Shaping a minibinder for the copper chaperone PCu(A)C

The target is PCu(A)C from the Bacteroidota/Chlorobiota group, a copper chaperone of which this sequence may be one domain. Its site consists of strands and loops in which methionines and other nonpolar residues lie beside arginines and histidines. The binder is a helical protein of 73 residues.

Target sequence: MSDPRVSPLSRLLTALLFLAAGCSGAATTPELHIEEAWARPAPFAPAVTTSPLARTAAYLTIRNTGRAADRLIGAEADVARVVELHESRIDGGVMRMRPVEHITIDPGASVTLAPGGYHLMLLDLTGPLQEGDHFTLTLNFAQRGALSTPVIVETR

Starting binder: MIEELRKIADEYFVKMYNAKSIEELNKIFMELYNFLKKKLKEAEGDEELSKFIKRLIGQAFDVFMLVFYELSR

Predicted starting complex, target first:
Amino acid sequence: MSDPRVSPLSRLLTALLFLAAGCSGAATTPELHIEEAWARPAPFAPAVTTSPLARTAAYLTIRNTGRAADRLIGAEADVARVVELHESRIDGGVMRMRPVEHITIDPGASVTLAPGGYHLMLLDLTGPLQEGDHFTLTLNFAQRGALSTPVIVETR
Amino acid sequence: MIEELRKIADEYFVKMYNAKSIEELNKIFMELYNFLKKKLKEAEGDEELSKFIKRLIGQAFDVFMLVFYELSR
Repeated sequence: MSDPRVSPLSRLLTALLFLAAGCSGAATTPELHIEEAWARPAPFAPAVTTSPLARTAAYLTIRNTGRAADRLIGAEADVARVVELHESRIDGGVMRMRPVEHITIDPGASVTLAPGGYHLMLLDLTGPLQEGDHFTLTLNFAQRGALSTPVIVETR
Repeated sequence: MIEELRKIADEYFVKMYNAKSIEELNKIFMELYNFLKKKLKEAEGDEELSKFIKRLIGQAFDVFMLVFYELSR
């Protein structure tokens, strides 16, 4: 049911905006799917013994079914003050960990964040994360923009 | 076997949490990691044991991450 207070010109401008967005979105965008998101429990954050207990990691798979690459450039979670992108590697019998600026997901590819590889480091947790808890993680992609996923807290 | 592996891993986790340098942390972590990888290879075909060992390996990476970050501040 249309609103009689909306002029024909206003309806035309609205339709034009939708057409422009639809045309732009169809041709060159990534198509990202976030799958299997989980986070390590932190049942004593920040209450127990050390500030390392107010930290945990989150893991997931990002699948790109689109025709353009994208880059994960940041993340946010209600349960943490800061989320950082990190990479772990074992090289020559030495475990190394470093922050990374982004993670690229090529067209048709999947990237899995898992222990011992890429991970999302959740820092300054707002409270304990217990086995079975859920929270929302928002991933910021350079092309797609923000994409949210539910995260299950569990031991894997 | 699972209870024994959990006890061993927990002892290593305590040592990692008490590490005073990244070099010490690495030594402790790599000892545990190599031990668990060997046990995982030996557990091939035992689905329950393999899943348990993989979980301990994941925990070892997470403990390393937490302590490494603290030592790097």

All structures and effects on binding here are computed, based on how a model judges the interface, and none is measured. Each mutant is made from, and compared with, the working design, meaning the best so far.

Problem. Binder F29 and M30, in helix 2, rest on target M95 and on target I90 and G93, respectively. What does F29H/M30R do?

Solution. The calculation strongly disfavors it and finds no reliable binding pose. Polar or charged groups probably suit this nonpolar patch poorly, though the two effects cannot be separated.

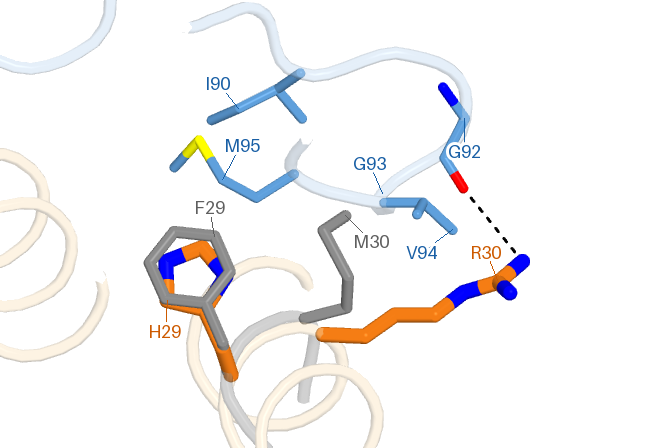
F29H/M30R near target I90, G93 and M95, with old side chains gray, new ones orange and target residues blue. Only one of the repeated predictions is pictured each time, with dashes for its possible hydrogen bonds; only those that persist from model to model count as bonds in the text.

Problem. Binder D62, in helix 3, forms a salt bridge with target R40 and a hydrogen bond with target Y59. How does D62R fare?

Solution. It is predicted to impair binding greatly. The arginine hydrogen-bonds to the backbone of target P41, but it brings bulk and positive charge up against target R40, the likely cause.

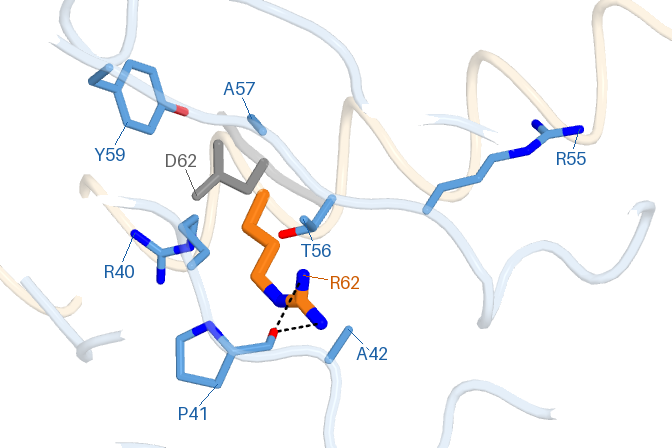
D62R near target R40, P41 and Y59.

Problem. On helix 3, binder Y69 lies against target R55, H86, M121 and L123, while binder E70 touches target P52 and pairs with target R55. What follows from Y69V/E70V?

Solution. This mutant is heavily disfavored by the calculation. V69 falls short of target H86 and L123, and V70 keeps target P52 but cannot form the salt bridge. Either loss could matter.

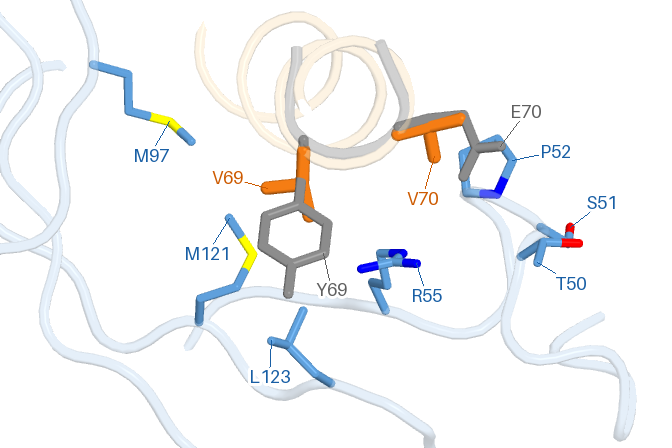
Y69V/E70V near target P52, R55, M121 and L123.

Problem. Binder D62 bonds to target R40 and Y59, and binder R73, at the chain's end, sits near the like charge of target R55. What about D62G/R73Q?

Solution. The calculation favors it, and it becomes the working design. G62 only grazes target R40, as Q73 does target R55. Relief of repulsion at 73 may help, as may a closer fit at 62, but the credit cannot be divided.

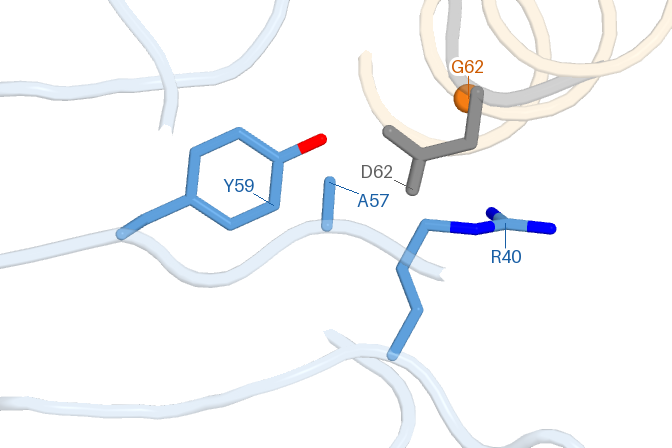
D62G near target R40, A57 and Y59.

Problem. Binder Y69 now also reaches target M97, and binder E70 still meets target P52 and R55. How does Y69F/E70L compare?

Solution. Predicted binding is greatly impaired. F69 keeps most of its neighbors but loses target L123, L70 makes no lasting contact, and binder L66 leaves target R55. The missing salt bridge is a plausible cause, alongside the missing hydroxyl.

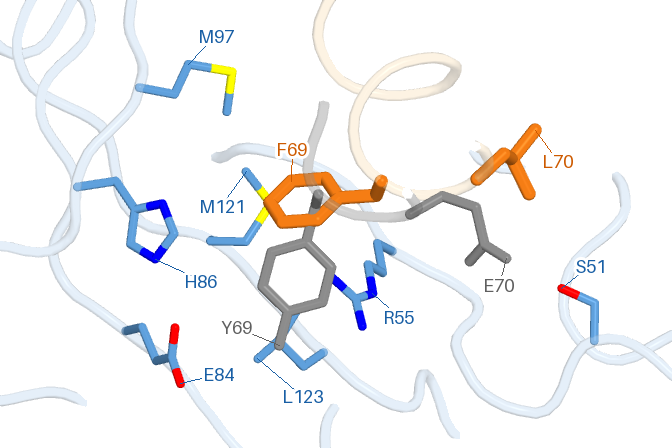
Y69F/E70L near target R55, H86, M121 and L123.

Problem. Binder M65, in helix 3, packs against target A57, M97, H119 and M121. What is the effect of M65A?

Solution. It is predicted to improve binding and joins the working design. Alanine retains only target M97, but neighboring binder L66 gains target T56 and M121. The smaller side chain probably lets the helix settle better against the strands.

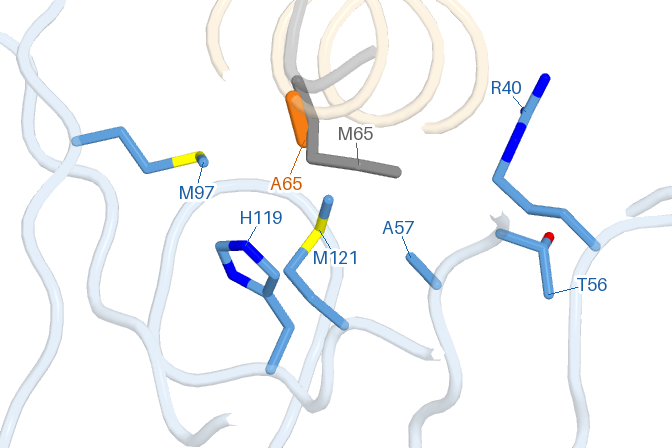
M65A near target T56, A57, M97, H119 and M121.

Problem. Binder F68, in helix 3, leans on target M97. What does F68Y change?

Solution. The calculation is essentially indifferent, so F68 stays. Tyrosine keeps the packing and hydrogen-bonds to the backbone of target M97, while binder E70 loses target P52. The new bond may merely repay the cost of taking a hydroxyl out of water.

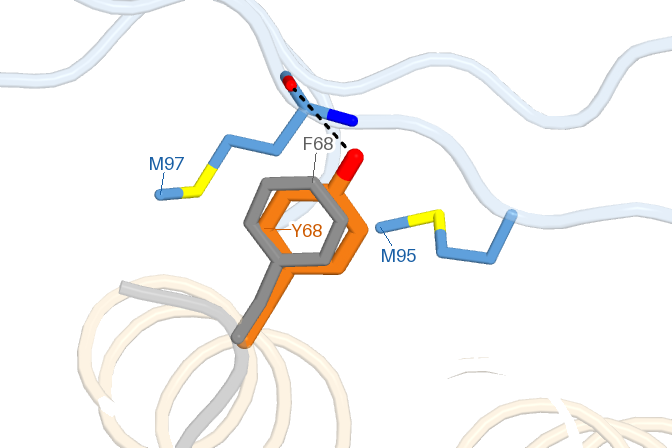
F68Y near target M95 and M97.

Problem. Binder M30 covers target I90 and G93. Binder Y69, besides its packing, hydrogen-bonds to target E84 in this working design. How does M30T/Y69F do?

Solution. It is disfavored by the calculation. T30 loses target I90 and scarcely reaches G93, while F69 keeps its packing but cannot bond to target E84. Both losses are plausible causes, and neither is tested alone.

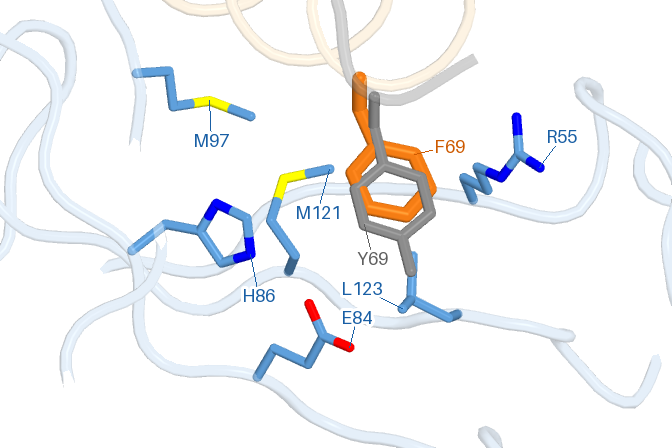
Y69F near target R55, E84, H86 and M121.

Problem. Binder Y12, in helix 1, has no lasting target contact, and binder F29 rests on target M95. What comes of Y12H/F29L?

Solution. Binding is predicted to improve, and both substitutions are carried forward. L29 still meets target M95, and H12 stays off the interface. Binder N26 gains target V94, binder Y69 gains target M97, and binder A65 shifts from target M97 to H119. Leucine may seat helix 2 better, though an indirect effect of H12 is possible.

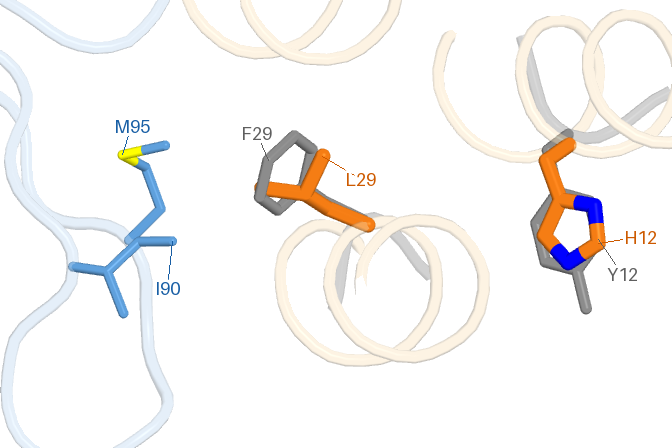
Y12H/F29L with target I90 and M95.

Problem. Binder H12 makes no lasting target contact, and binder G62 only brushes target R40, Y59 and P115. What if H12Y/G62D restores the starting residues?

Solution. The calculation disfavors the reversal. D62 regains its salt bridge to target R40 and hydrogen bond to target Y59, but binder Q59 loses its bond to the backbone of target R156. Aspartate may nudge the helix out of a better position, although Y12 could share the blame.

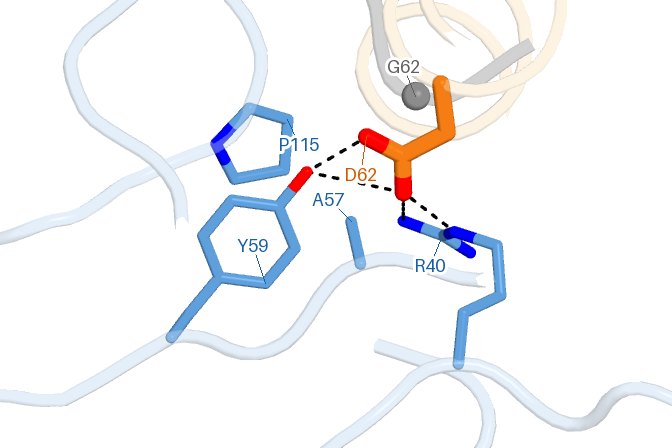
G62D near target R40, Y59 and P115.

Problem. Binder Y33, in helix 2, packs against target I90, and binder E70 meets target P52 and R55. How does Y33M/E70W fare?

Solution. A large impairment of binding is predicted. M33 has no lasting contact, and W70 lies against target S51, P52 and R55 without a salt bridge. The added surface apparently cannot offset the lost charge pair, the lost contact with target I90, or both.

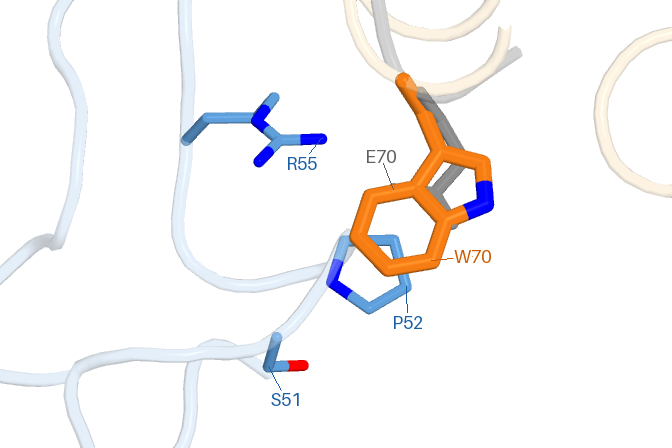
E70W near target S51, P52 and R55.

Problem. Binder L29 sits on target M95, and binder V63, in helix 3, just skims target R40. What does L29V/V63E do?

Solution. This pair is predicted to impair binding. E63 forms a salt bridge with target R40, but V29 loses target M95, and binder N26 and Q59 lose their contact with target V94 and backbone bond to target R156, respectively. Valine may be too short, or the glutamate may shift the binder.

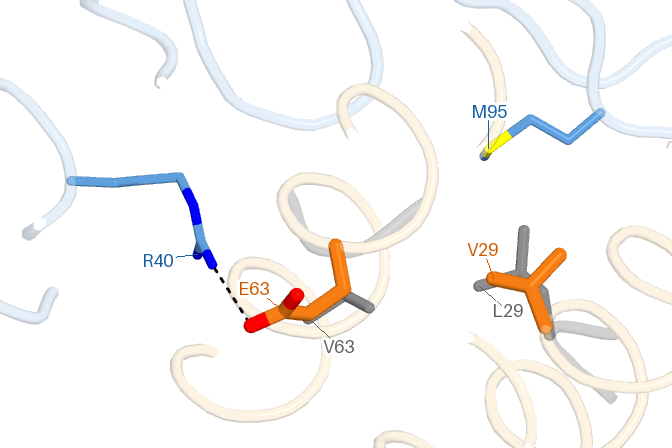
L29V/V63E with target R40 and M95.

Problem. Binder L29 packs against target M95, and binder Q73 hardly reaches target R55. What happens with L29E/Q73I?

Solution. The calculation disfavors it sharply, and no dependable pose emerges. A charge against methionine is the likelier culprit, though I73 is not tested separately.

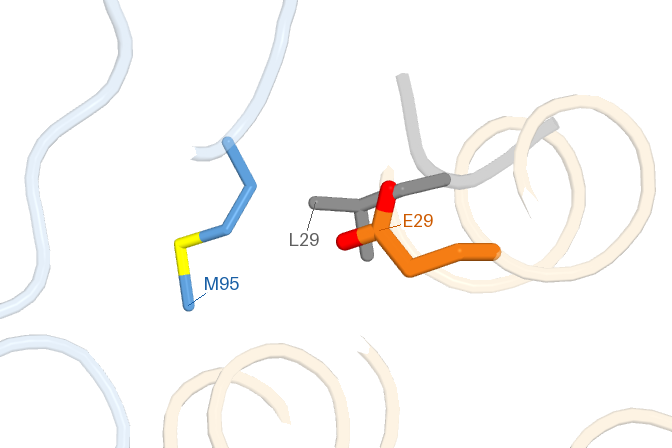
L29E with target M95.

Problem. Binder E70 touches target P52 and pairs with target R55. How does E70D compare?

Solution. Predicted binding is about unchanged, and E70 is retained. Aspartate keeps both interactions, while binder Y17 reaches target P52 and the backbones of binder Q59 and L66 bond to target R40 and R55, respectively. These additions bring no clear gain, and the charge seems to matter more than side-chain length.

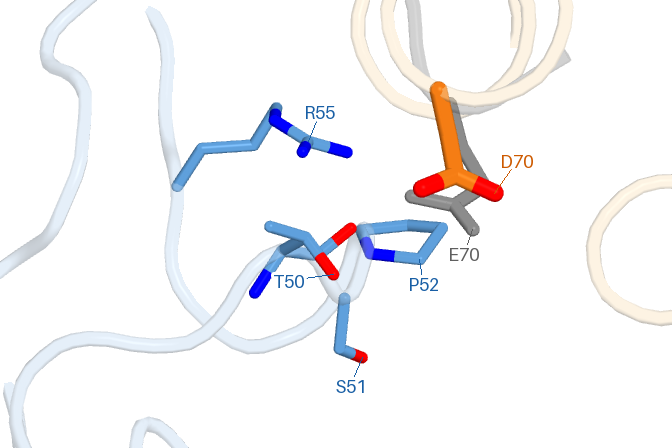
E70D near target P52 and R55.

Problem. Binder Q59, in helix 3, hydrogen-bonds to the backbone of target R156, and binder Y69 spans target R55, H86, M97, M121 and L123. What about Q59E/Y69E?

Solution. It is predicted to impair binding severely. E59 gives up the bond and touches target T155 instead. E69 loses target H86 and M97 and approaches the like charge of target E84. Repulsion and lost packing probably both contribute.

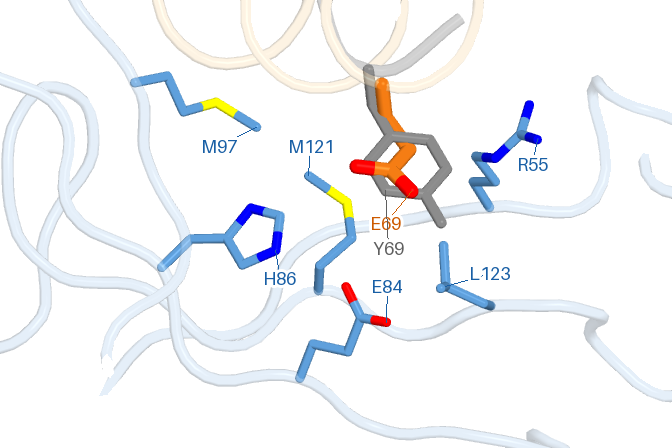
Y69E near target R55, E84, H86 and M97.

Problem. Binder G58, in helix 3, is only faintly in contact with target P115. What is the effect of G58P?

Solution. The calculation disfavors it. Proline packs against target P115, but binder R55 loses target R156. Lacking a backbone amide hydrogen, proline may distort the helix.

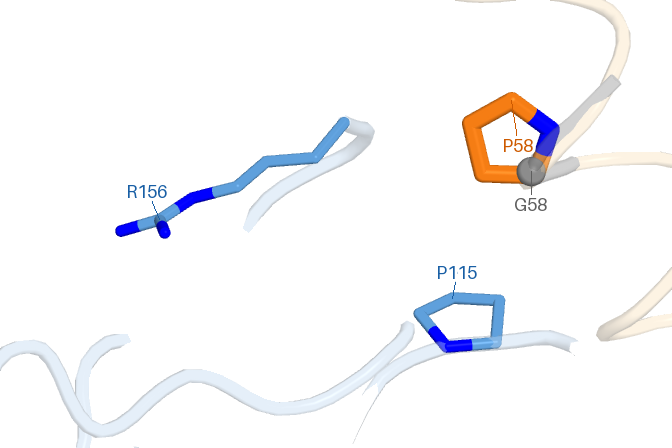
G58P near target P115 and R156.

Problem. Binder F68 rests against target M97. How does F68R do?

Solution. Binding is predicted to be much impaired. Arginine still touches target M97, but binder Y69 no longer does, and binder Q59 loses its bond to target R156. Since tyrosine is tolerated here, the methionine probably prefers an uncharged ring to a flexible cation.

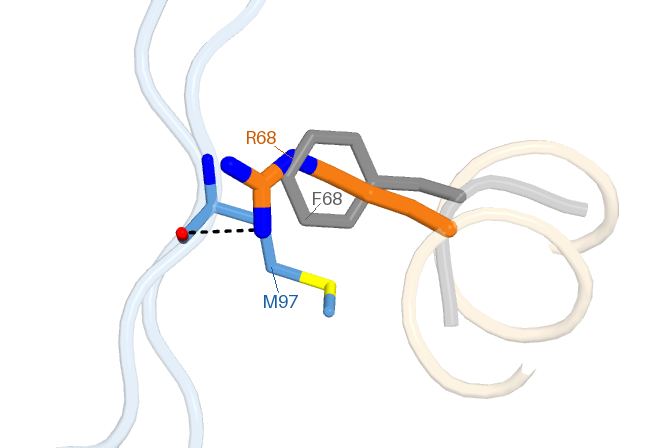
F68R near target M97.

Problem. Binder Q59 bonds to the backbone of target R156, and binder F64, in helix 3, packs against target M95. What results from Q59K/F64Y?

Solution. The mutant is strongly disfavored by the calculation. Y64 keeps target M95 and adds a hydrogen bond to its backbone, while K59 leaves target R156 and grazes target R40. Lysine may be unwelcome among these arginines, or the hydroxyl may fit poorly.

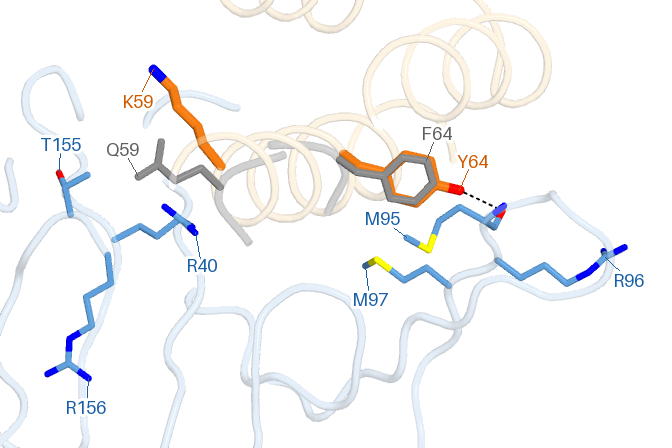
Q59K/F64Y near target R40, M95 and R156.

The best design overall is the working design reached with Y12H/F29L, which also carries D62G, M65A and R73Q. The calculation favors it greatly over the start and models its interface with confidence.

Final binder: MIEELRKIADEHFVKMYNAKSIEELNKILMELYNFLKKKLKEAEGDEELSKFIKRLIGQAFGVFALVFYELSQ

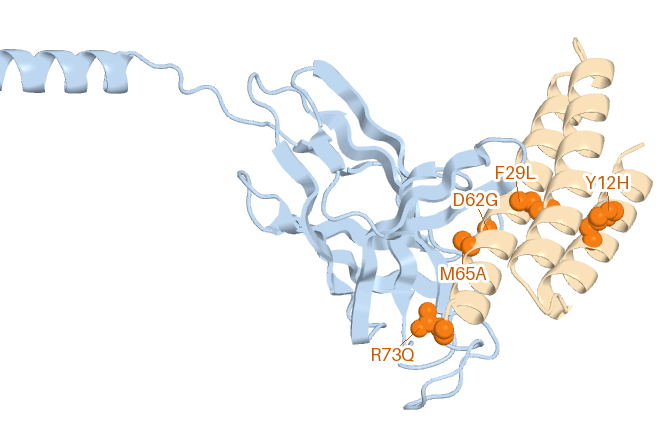
The final complex, with the target pale blue, the binder pale orange and side chains that differ from the start as orange spheres.

The predictions favor nonpolar cover for target I90, M95 and M97, supplied by binder L29, M30, Y33, F61, F64 and an aromatic ring at 68. Binder N26 and Q59 add hydrogen bonds to the backbones of target M95 and R156. Toward the end of helix 3, they favor binder L66 and Y69 against target R55 and M121, with an acid of either length at binder position 70 pairing with target R55. Small residues are favored at binder position 65 and probably at 62. Several of these preferences rest on paired substitutions or on modelled contacts alone.

The predictions argue against charges beside the target's methionines, like charges near target R40 or E84, and proline at binder position 58. They also caution against trusting added bonds alone, since neither mutant that gains a salt bridge to target R40 is favored.